# Mutating a minibinder against a FidL-like membrane protein

The site on this FidL-like membrane protein from Enterobacterales poses a mixed chemical problem. Its strands and loops set nonpolar side chains beside charges and exposed backbone, so a binder has to cover the former without leaving polar groups buried and unpaired.

Target sequence: MKIRWPTWALLCGIIAIMIGYWKVGNKKPETILSCRSQAKLIFDEKPDSPIFNGTYALRLNSNGSGVIGITGMLTIGGQNHRVLHTVIVHYRTLDAEQGWFDVRRSDDAIEEDDNTPKRVINTYLLGCISGKIPRVFRVSRWNDKAYMIGNMHSPIMVCSRTDD

Starting minibinder, 77 residues: MTPEELRELIKFVKENKDKITYEDLYYLNELLFKLAKENAGDKEMVEILQEFHFVLFFVYNRKQGPKGKRIEIKFPQ

Predicted structure:
């Protein structure tokens, strides 16, 4: 037996009636987002430069809060460091139709058990949202199963939708 | 835009990455978002757009750098 959309179907009760509205929703991001992006970041062309290979997981909740999870391996100077780091963010919707949000990072990071210095994570893996100053991001549907996330000048990642 | 035209544009950006300005990035980024929206479901275009995404991300981050003087290419995402 399949429970389709367990949380969504159970919470709303009338989602089947609203299926026609999904076509409209596919053209603009909702304020609730859950996705995962596989990333390989190469920070310099030199052999001793840091390389990250892993996953970014993003979740935005309807209450204006969210989390960014980073899992993977950061290689610096030929040595591997496990990354398992979660930060709490707060966001506001600036334009739901075009997908603009402002996002700021909470000081209260949920630290994980990793051996990567926090300075390195903040500099290399979270630089676009570091600090308490809100940053503006754009989330747009890339296809039926993914979002593209960027700012005004650059894409940042393509993030595959995840079930809860 | 055709896949071949996009590949040529990506090659041009790669070859001129030090000359790409923030203004250029703004328009290239708008093009990326437009093409991604228009070509949803086109597997060839989506693959090329993934490369375009990575190239623009790299160029942008190369221009950012930490506070103070940037000399390197290494920087966060």
């Amino acid at each position: 037996m399949k429970i389709r959309w367990p949380t969504w179907a159970l919470l709303c009760g009338i989602i089947a009636i609203m299926i026609g509205y999904w076509k409209v929703g596919n053209k603009k991001p909702e304020t609730i987002l859950s996705c995962r992006s596989q990333a390989k970041l190469i920070f310099d062309e030199k052999p001793d430069s840091p390389i990250f290979n892993g996953t970014y997981a993003l979740r935005l909740n309807s209450n204006g809060s969210g989390v960014i999870g980073i899992t993977g391996m950061l290689t610096i100077g030929g040595q591997n460091h496990r990354v398992l780091h979660t930060v709490i963010v707060h966001y506001r919707t600036l334009d739901a139709e075009q997908g603009w949000f402002d996002v700021r990072r909470s000081d209260d990071a949920i630290e994980e058990d990793d051996n990567t210095p926090k300075r390195v994570i903040n500099t290399y893996l979270l630089g676009c949202i570091s600090g308490k100053i809100p940053r503006v991001f754009r989330v747009s549907r890339w296809n039926d199963k993914a979002y593209m996330i960027g700012n005004m000048h650059s894409p940042i990642m393509v993030c595959s939708r995840t079930d809860d | 835009m055709t896949p071949e035209e996009l590949r040529e544009l990506i090659k041009f950006v790669k070859e001129n990455k030090d000359k790409i300005t923030y203004e250029d990035l703004y328009y290239l980024n708008e093009l990326l978002f437009k093409l991604a929206k228009e070509n949803a479901g086109d597997k060839e275009m989506v693959e090329i757009l993934q490369e375009f995404h990575f190239v623009l991300f790299f160029v942008y981050n190369r221009k950012q750098g930490p506070k103070g003087k940037r000399i390197e290419i290494k920087f966060p995402q």

All structures and binding outcomes here are computed predictions, and none is measured. Each variant carries binder mutations made on the template, the best design so far.

## L to P at position 32, F to L at 54

Binder L32, in helix 2, rests on target M148 and P155, while F54, in helix 3, has no lasting contact. The variant ranks worse and cannot be placed reliably. Proline probably disturbs the helix, though neither mutation is tested alone.

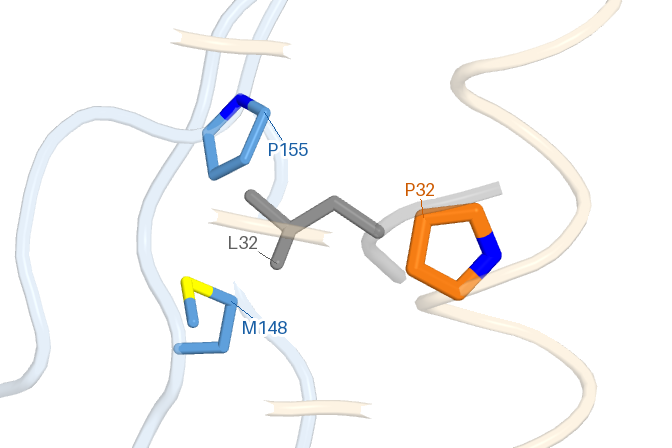
L to P at position 32 near target M148 and P155, with the old side chain gray, the new orange and target residues blue. Dashes in these pictures mark polar contacts in a single prediction; some don't hold up in repeat predictions, and the text doesn't count them.

## L to Y at position 32

Tyrosine replaces the same leucine over target M148 and P155. Computed binding rises sharply, and this becomes the template. Y32 retains only P155, which binder F33 now also reaches. At target W142, binder A36 trades packing for a backbone hydrogen bond and A40 gains contact. The larger ring may reseat helix 2.

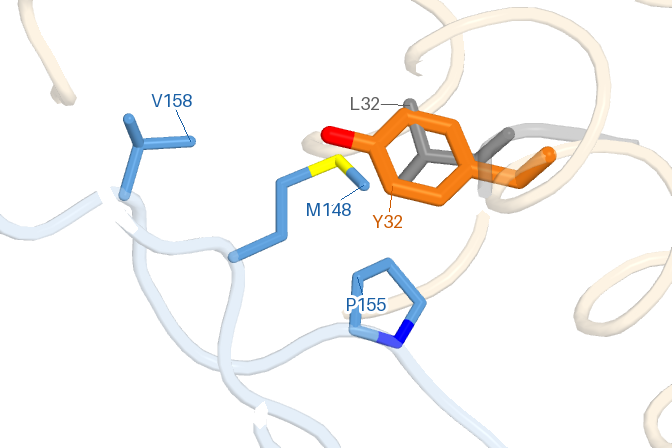
L to Y at position 32, with target M148, P155 and V158.

## Y to F at position 32, Y to S at 60

Binder Y32 touches target P155, while Y60, in helix 3, hydrogen-bonds to target N151 and covers H153 and S154. The pair ranks far worse. F32 touches M148 and P155, but S60 only grazes the loop, and the binder shifts. Losing the ring and hydrogen bond at 60 is a plausible, unisolated cause.

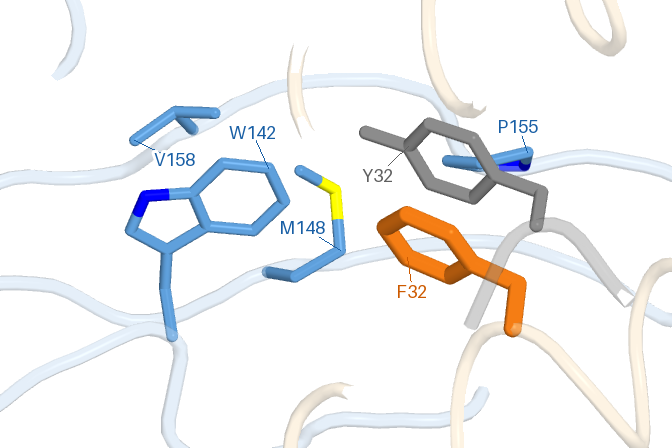
Y to F at position 32, with target W142, M148, P155 and V158.

## K to P at position 37

In helix 2, K37 brushes target S140, R141, W142 and M148. Computed binding is essentially unchanged. Proline settles against W142 and M148, perhaps offsetting a cost to the helix, and is not kept.

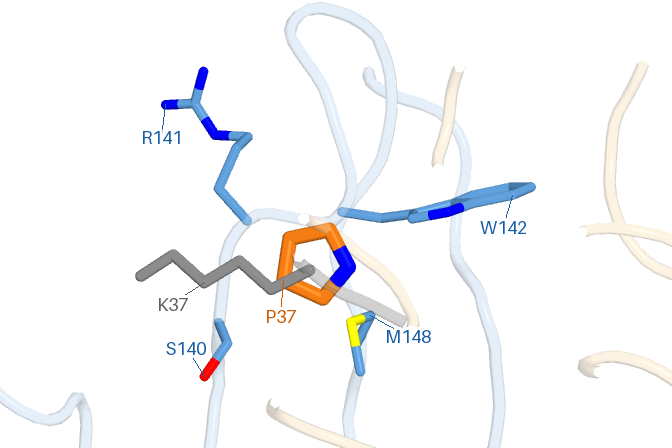
K to P at position 37, with target S140, R141, W142 and M148.

## N to D at position 29, R to K at 70

N29, in helix 2, hydrogen-bonds to the backbone of target N151 and M152, while R70, in the binder's strand, pairs backbones with target I42. Computed binding falls steeply, leaving no dependable pose. Aspartate's inability to donate a side-chain hydrogen bond is the likelier problem, since lysine preserves the backbone.

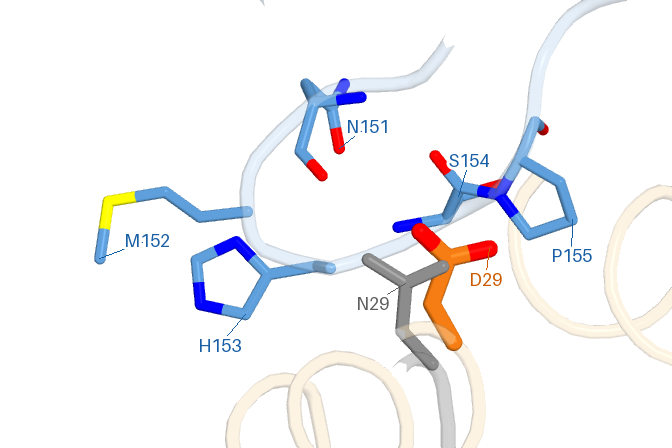
N to D at position 29 on the template's pose, with target N151 through P155.

## Q to E at position 50

Q50, in helix 3, makes no persistent target contact. The ranking holds about level, and the template stays. Glutamate finds no partner either, so its charge probably matters little.

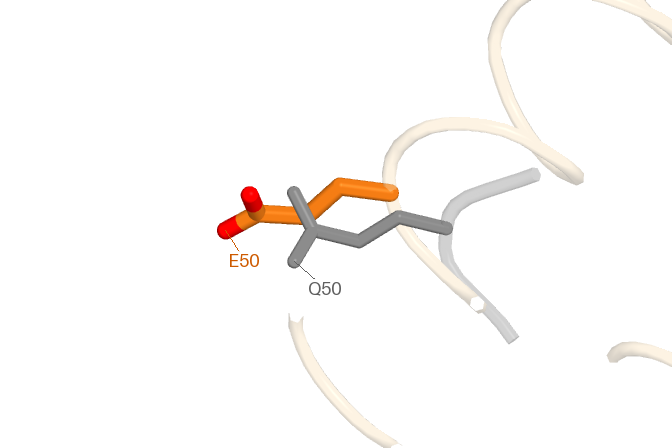
Q to E at position 50, with no target residue near enough to draw.

## K to Y at position 37, K to R at 67

Binder K37 skims the target around W142, and loop residue K67 skims target F43 and D44. This variant ranks worse. Y37 only grazes target R141, while R67 forms a salt bridge with D44 but approaches target K46. Charge repulsion or a poorly seated tyrosine may outweigh the bridge.

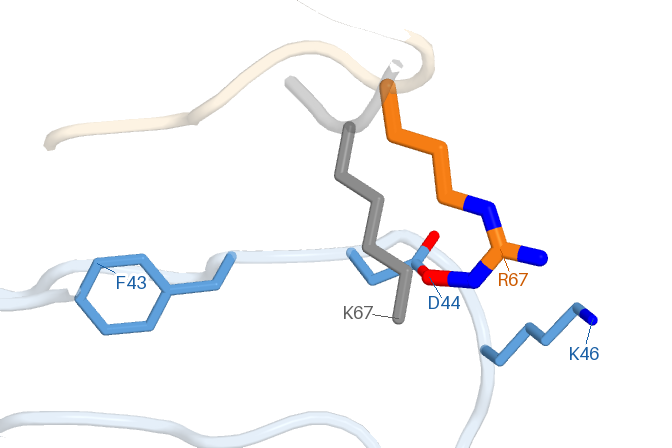
K to R at position 67, with target F43, D44 and K46.

## L to K at position 25, N to D at 29, F to L at 75, Q to H at 77

Binder L25 and N29 engage the target loop around H153. In the binder's tail, F75 lies against target W142 and V158, and Q77 brushes K145. Computed binding drops heavily, and no reliable placement emerges. Aspartate at 29 is again suspect, but again has company.

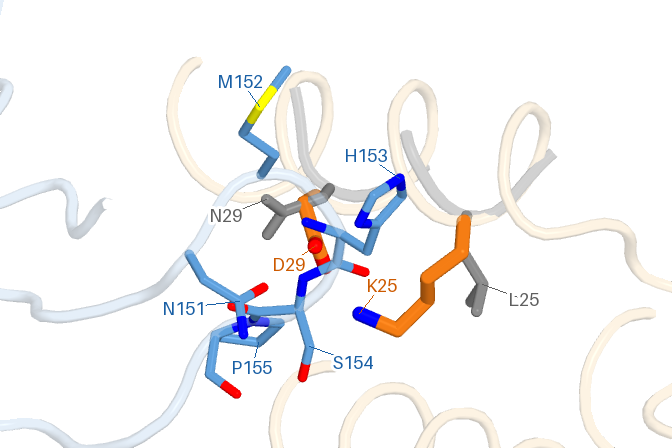
N to D at position 29 and L to K at 25 on the template's pose, with target N151 through P155.

## L to K at position 25

L25, in helix 2, leans on target H153. Lysine alone ranks far worse. It still reaches H153, but binder Y26 loses target M152 and binder F57 loses target I156. A charge here may unsettle the wider packing.

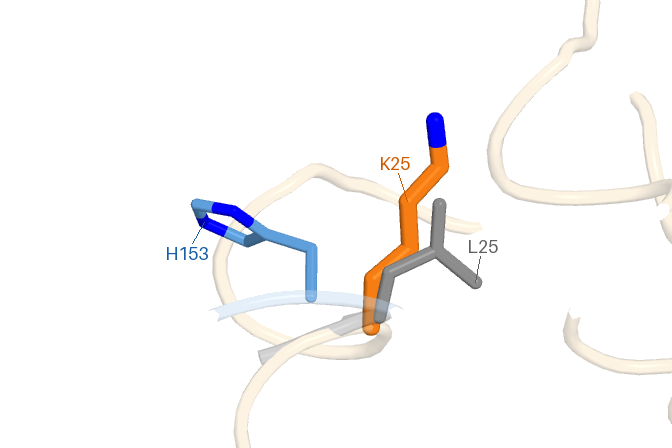
L to K at position 25, with target H153.

## I to V at position 48, H to F at 53, F to Y at 58, I to Q at 71

In helix 3, H53 contacts target P155 through M157 and hydrogen-bonds to the I156 backbone, while I48 and F58 lack steady partners. Binder I71 touches target L41. Computed binding goes up, and all four mutations enter the template.

F53 extends its packing to target M148 and V158, Q71 takes over hydrogen bonding to the I156 backbone, and Y58 hydrogen-bonds to target E45. V48 remains unengaged. Broader nonpolar cover with the backbone still paired could explain the gain, though no single mutation can be credited.

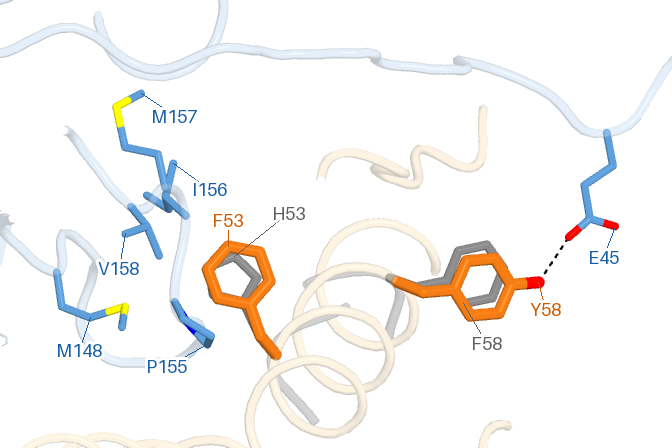
H to F at position 53 and F to Y at 58, with target E45, M148 and P155 through V158.

## Y to W at position 26, E to D at 30, G to E at 68, K to E at 69

In helix 2, Y26 covers target M152 and E30 forms a salt bridge with target R138. Loop residues G68 and K69 lie by target F43. The result ranks far worse. W26 and D30 keep their partners, but both glutamates disengage and the binder moves. Repulsion from target D44 and E45 may contribute.

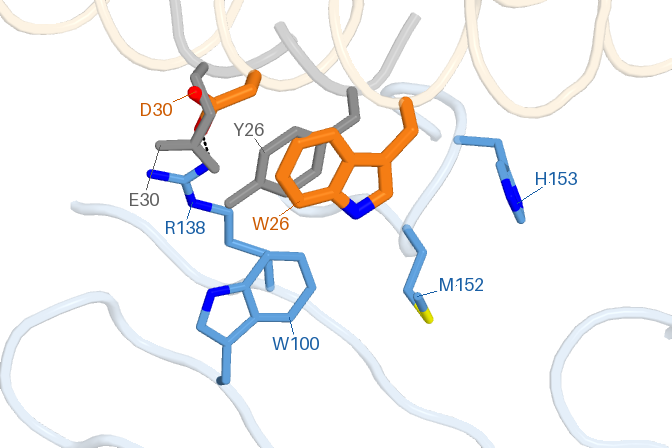
Y to W at position 26 and E to D at 30, with target W100, R138, M152 and H153.

## F to Y at position 33

F33, in helix 2, nestles among target R138, S140, M148, G150 and P155. One added hydroxyl sends computed binding far down. Y33 hydrogen-bonds to the G150 backbone but loses S140 and P155, and binder A36 loses its bond to target W142. The hydroxyl probably displaces a closely fitted ring.

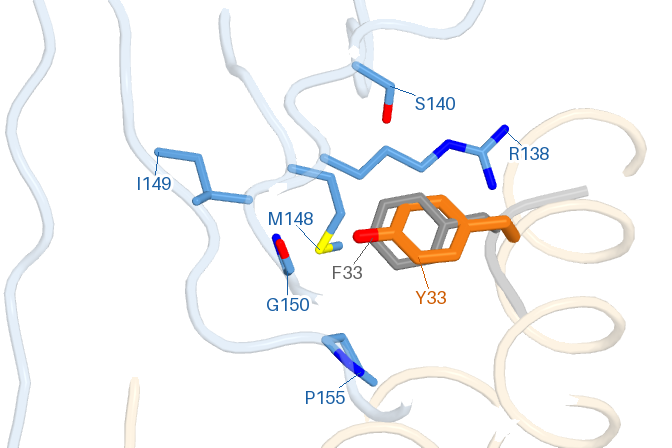
F to Y at position 33, with target R138, S140, M148, G150 and P155.

## I to V at position 73

In the binder's strand, I73 lightly touches target Q38 through K40. The ranking hardly moves, and isoleucine stays. Valine grazes only Q38, suggesting that these contacts contribute little.

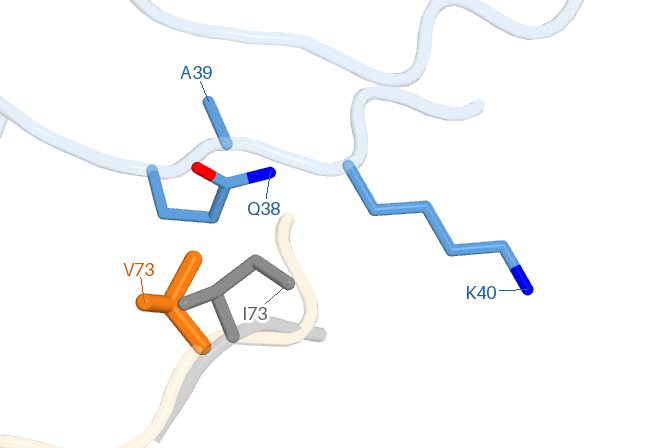
I to V at position 73, with target Q38, A39 and K40.

## L to I at position 25

An isomer replaces the leucine against target H153. Computed binding goes down sharply. I25 keeps that contact, but binder Y22 loses it, and Y60 loses its hydrogen bond to target N151. Together with the lysine result, this suggests that leucine's shape supports the surrounding contacts.

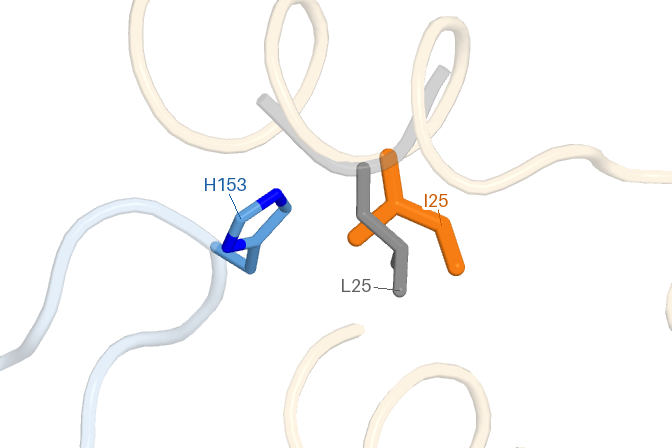
L to I at position 25, with target H153.

## Y to F at position 22, Y to N at 26, Y to H at 60, I to L at 73

The three binder tyrosines line the target loop from N151 to S154, while I73 skims target Q38 through K40. The variant ranks far worse, with no trustworthy pose. Reduced aromatic cover of the loop may be responsible, but the effects cannot be separated.

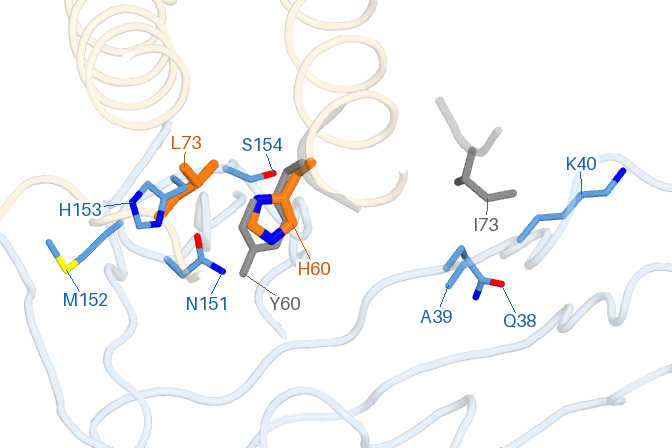
I to L at position 73 and Y to H at 60 on the template's pose, with target Q38 through K40 and N151 through S154.

## A to V at position 36, P to N at 66

A36, in helix 2, makes a backbone hydrogen bond to target W142, while loop residue P66 has no stable contact. The pair ranks better and is kept. V36 and binder Q50 now pack against W142, and N66 stays unengaged. Binder P76 gains a backbone hydrogen bond to W142, and R70 bonds to the backbone of target D44. Valine may enclose the tryptophan better, or asparagine may relax the loop.

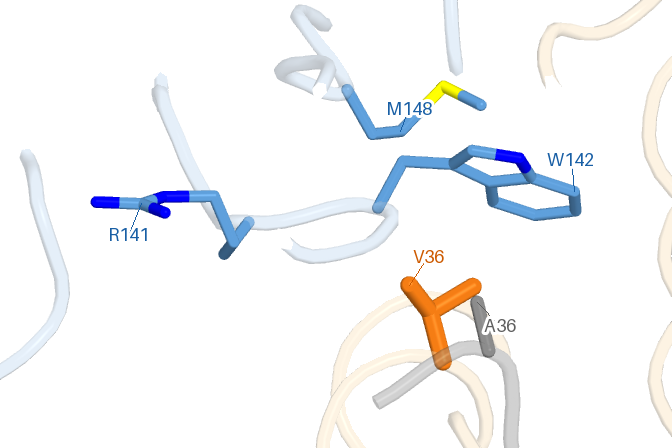
A to V at position 36, with target R141, W142 and M148.

## What the target wants from a binder

This last variant is the best overall, ranking far better than the start with a confidently predicted interface. It carries Y32, V36, V48, F53, Y58, N66 and Q71.

Final sequence: MTPEELRELIKFVKENKDKITYEDLYYLNELYFKLVKENAGDKEMVEVLQEFFFVLFYVYNRKQGNKGKRQEIKFPQ

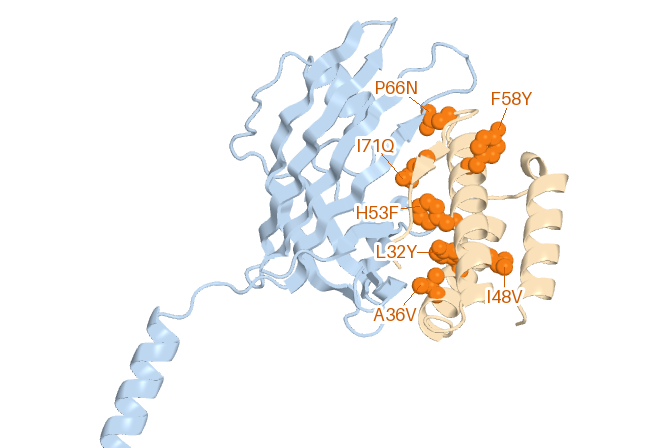
The final complex, with the target pale blue, the binder pale orange and side chains changed from the start as orange spheres.

The predictions favor aromatic rings over target M148 and P155: tyrosine at binder position 32 and phenylalanine at 33 and, less certainly, 53. Along the target loop around H153, they favor leucine at 25 and appear to prefer asparagine at 29 and tyrosines at 22, 26 and 60. The favored design also surrounds target W142 with nonpolar side chains, including V36 and F75, pairs E30 with target R138, and joins its strand to the backbone of target K40 and I42.

The predictions disfavor tyrosine at 33 and lysine or isoleucine at 25. Combined mutations also cast doubt on proline at 32, aspartate at 29, serine at 60 and acidic residues at 68 and 69. An added hydrogen bond or salt bridge does not by itself raise computed binding.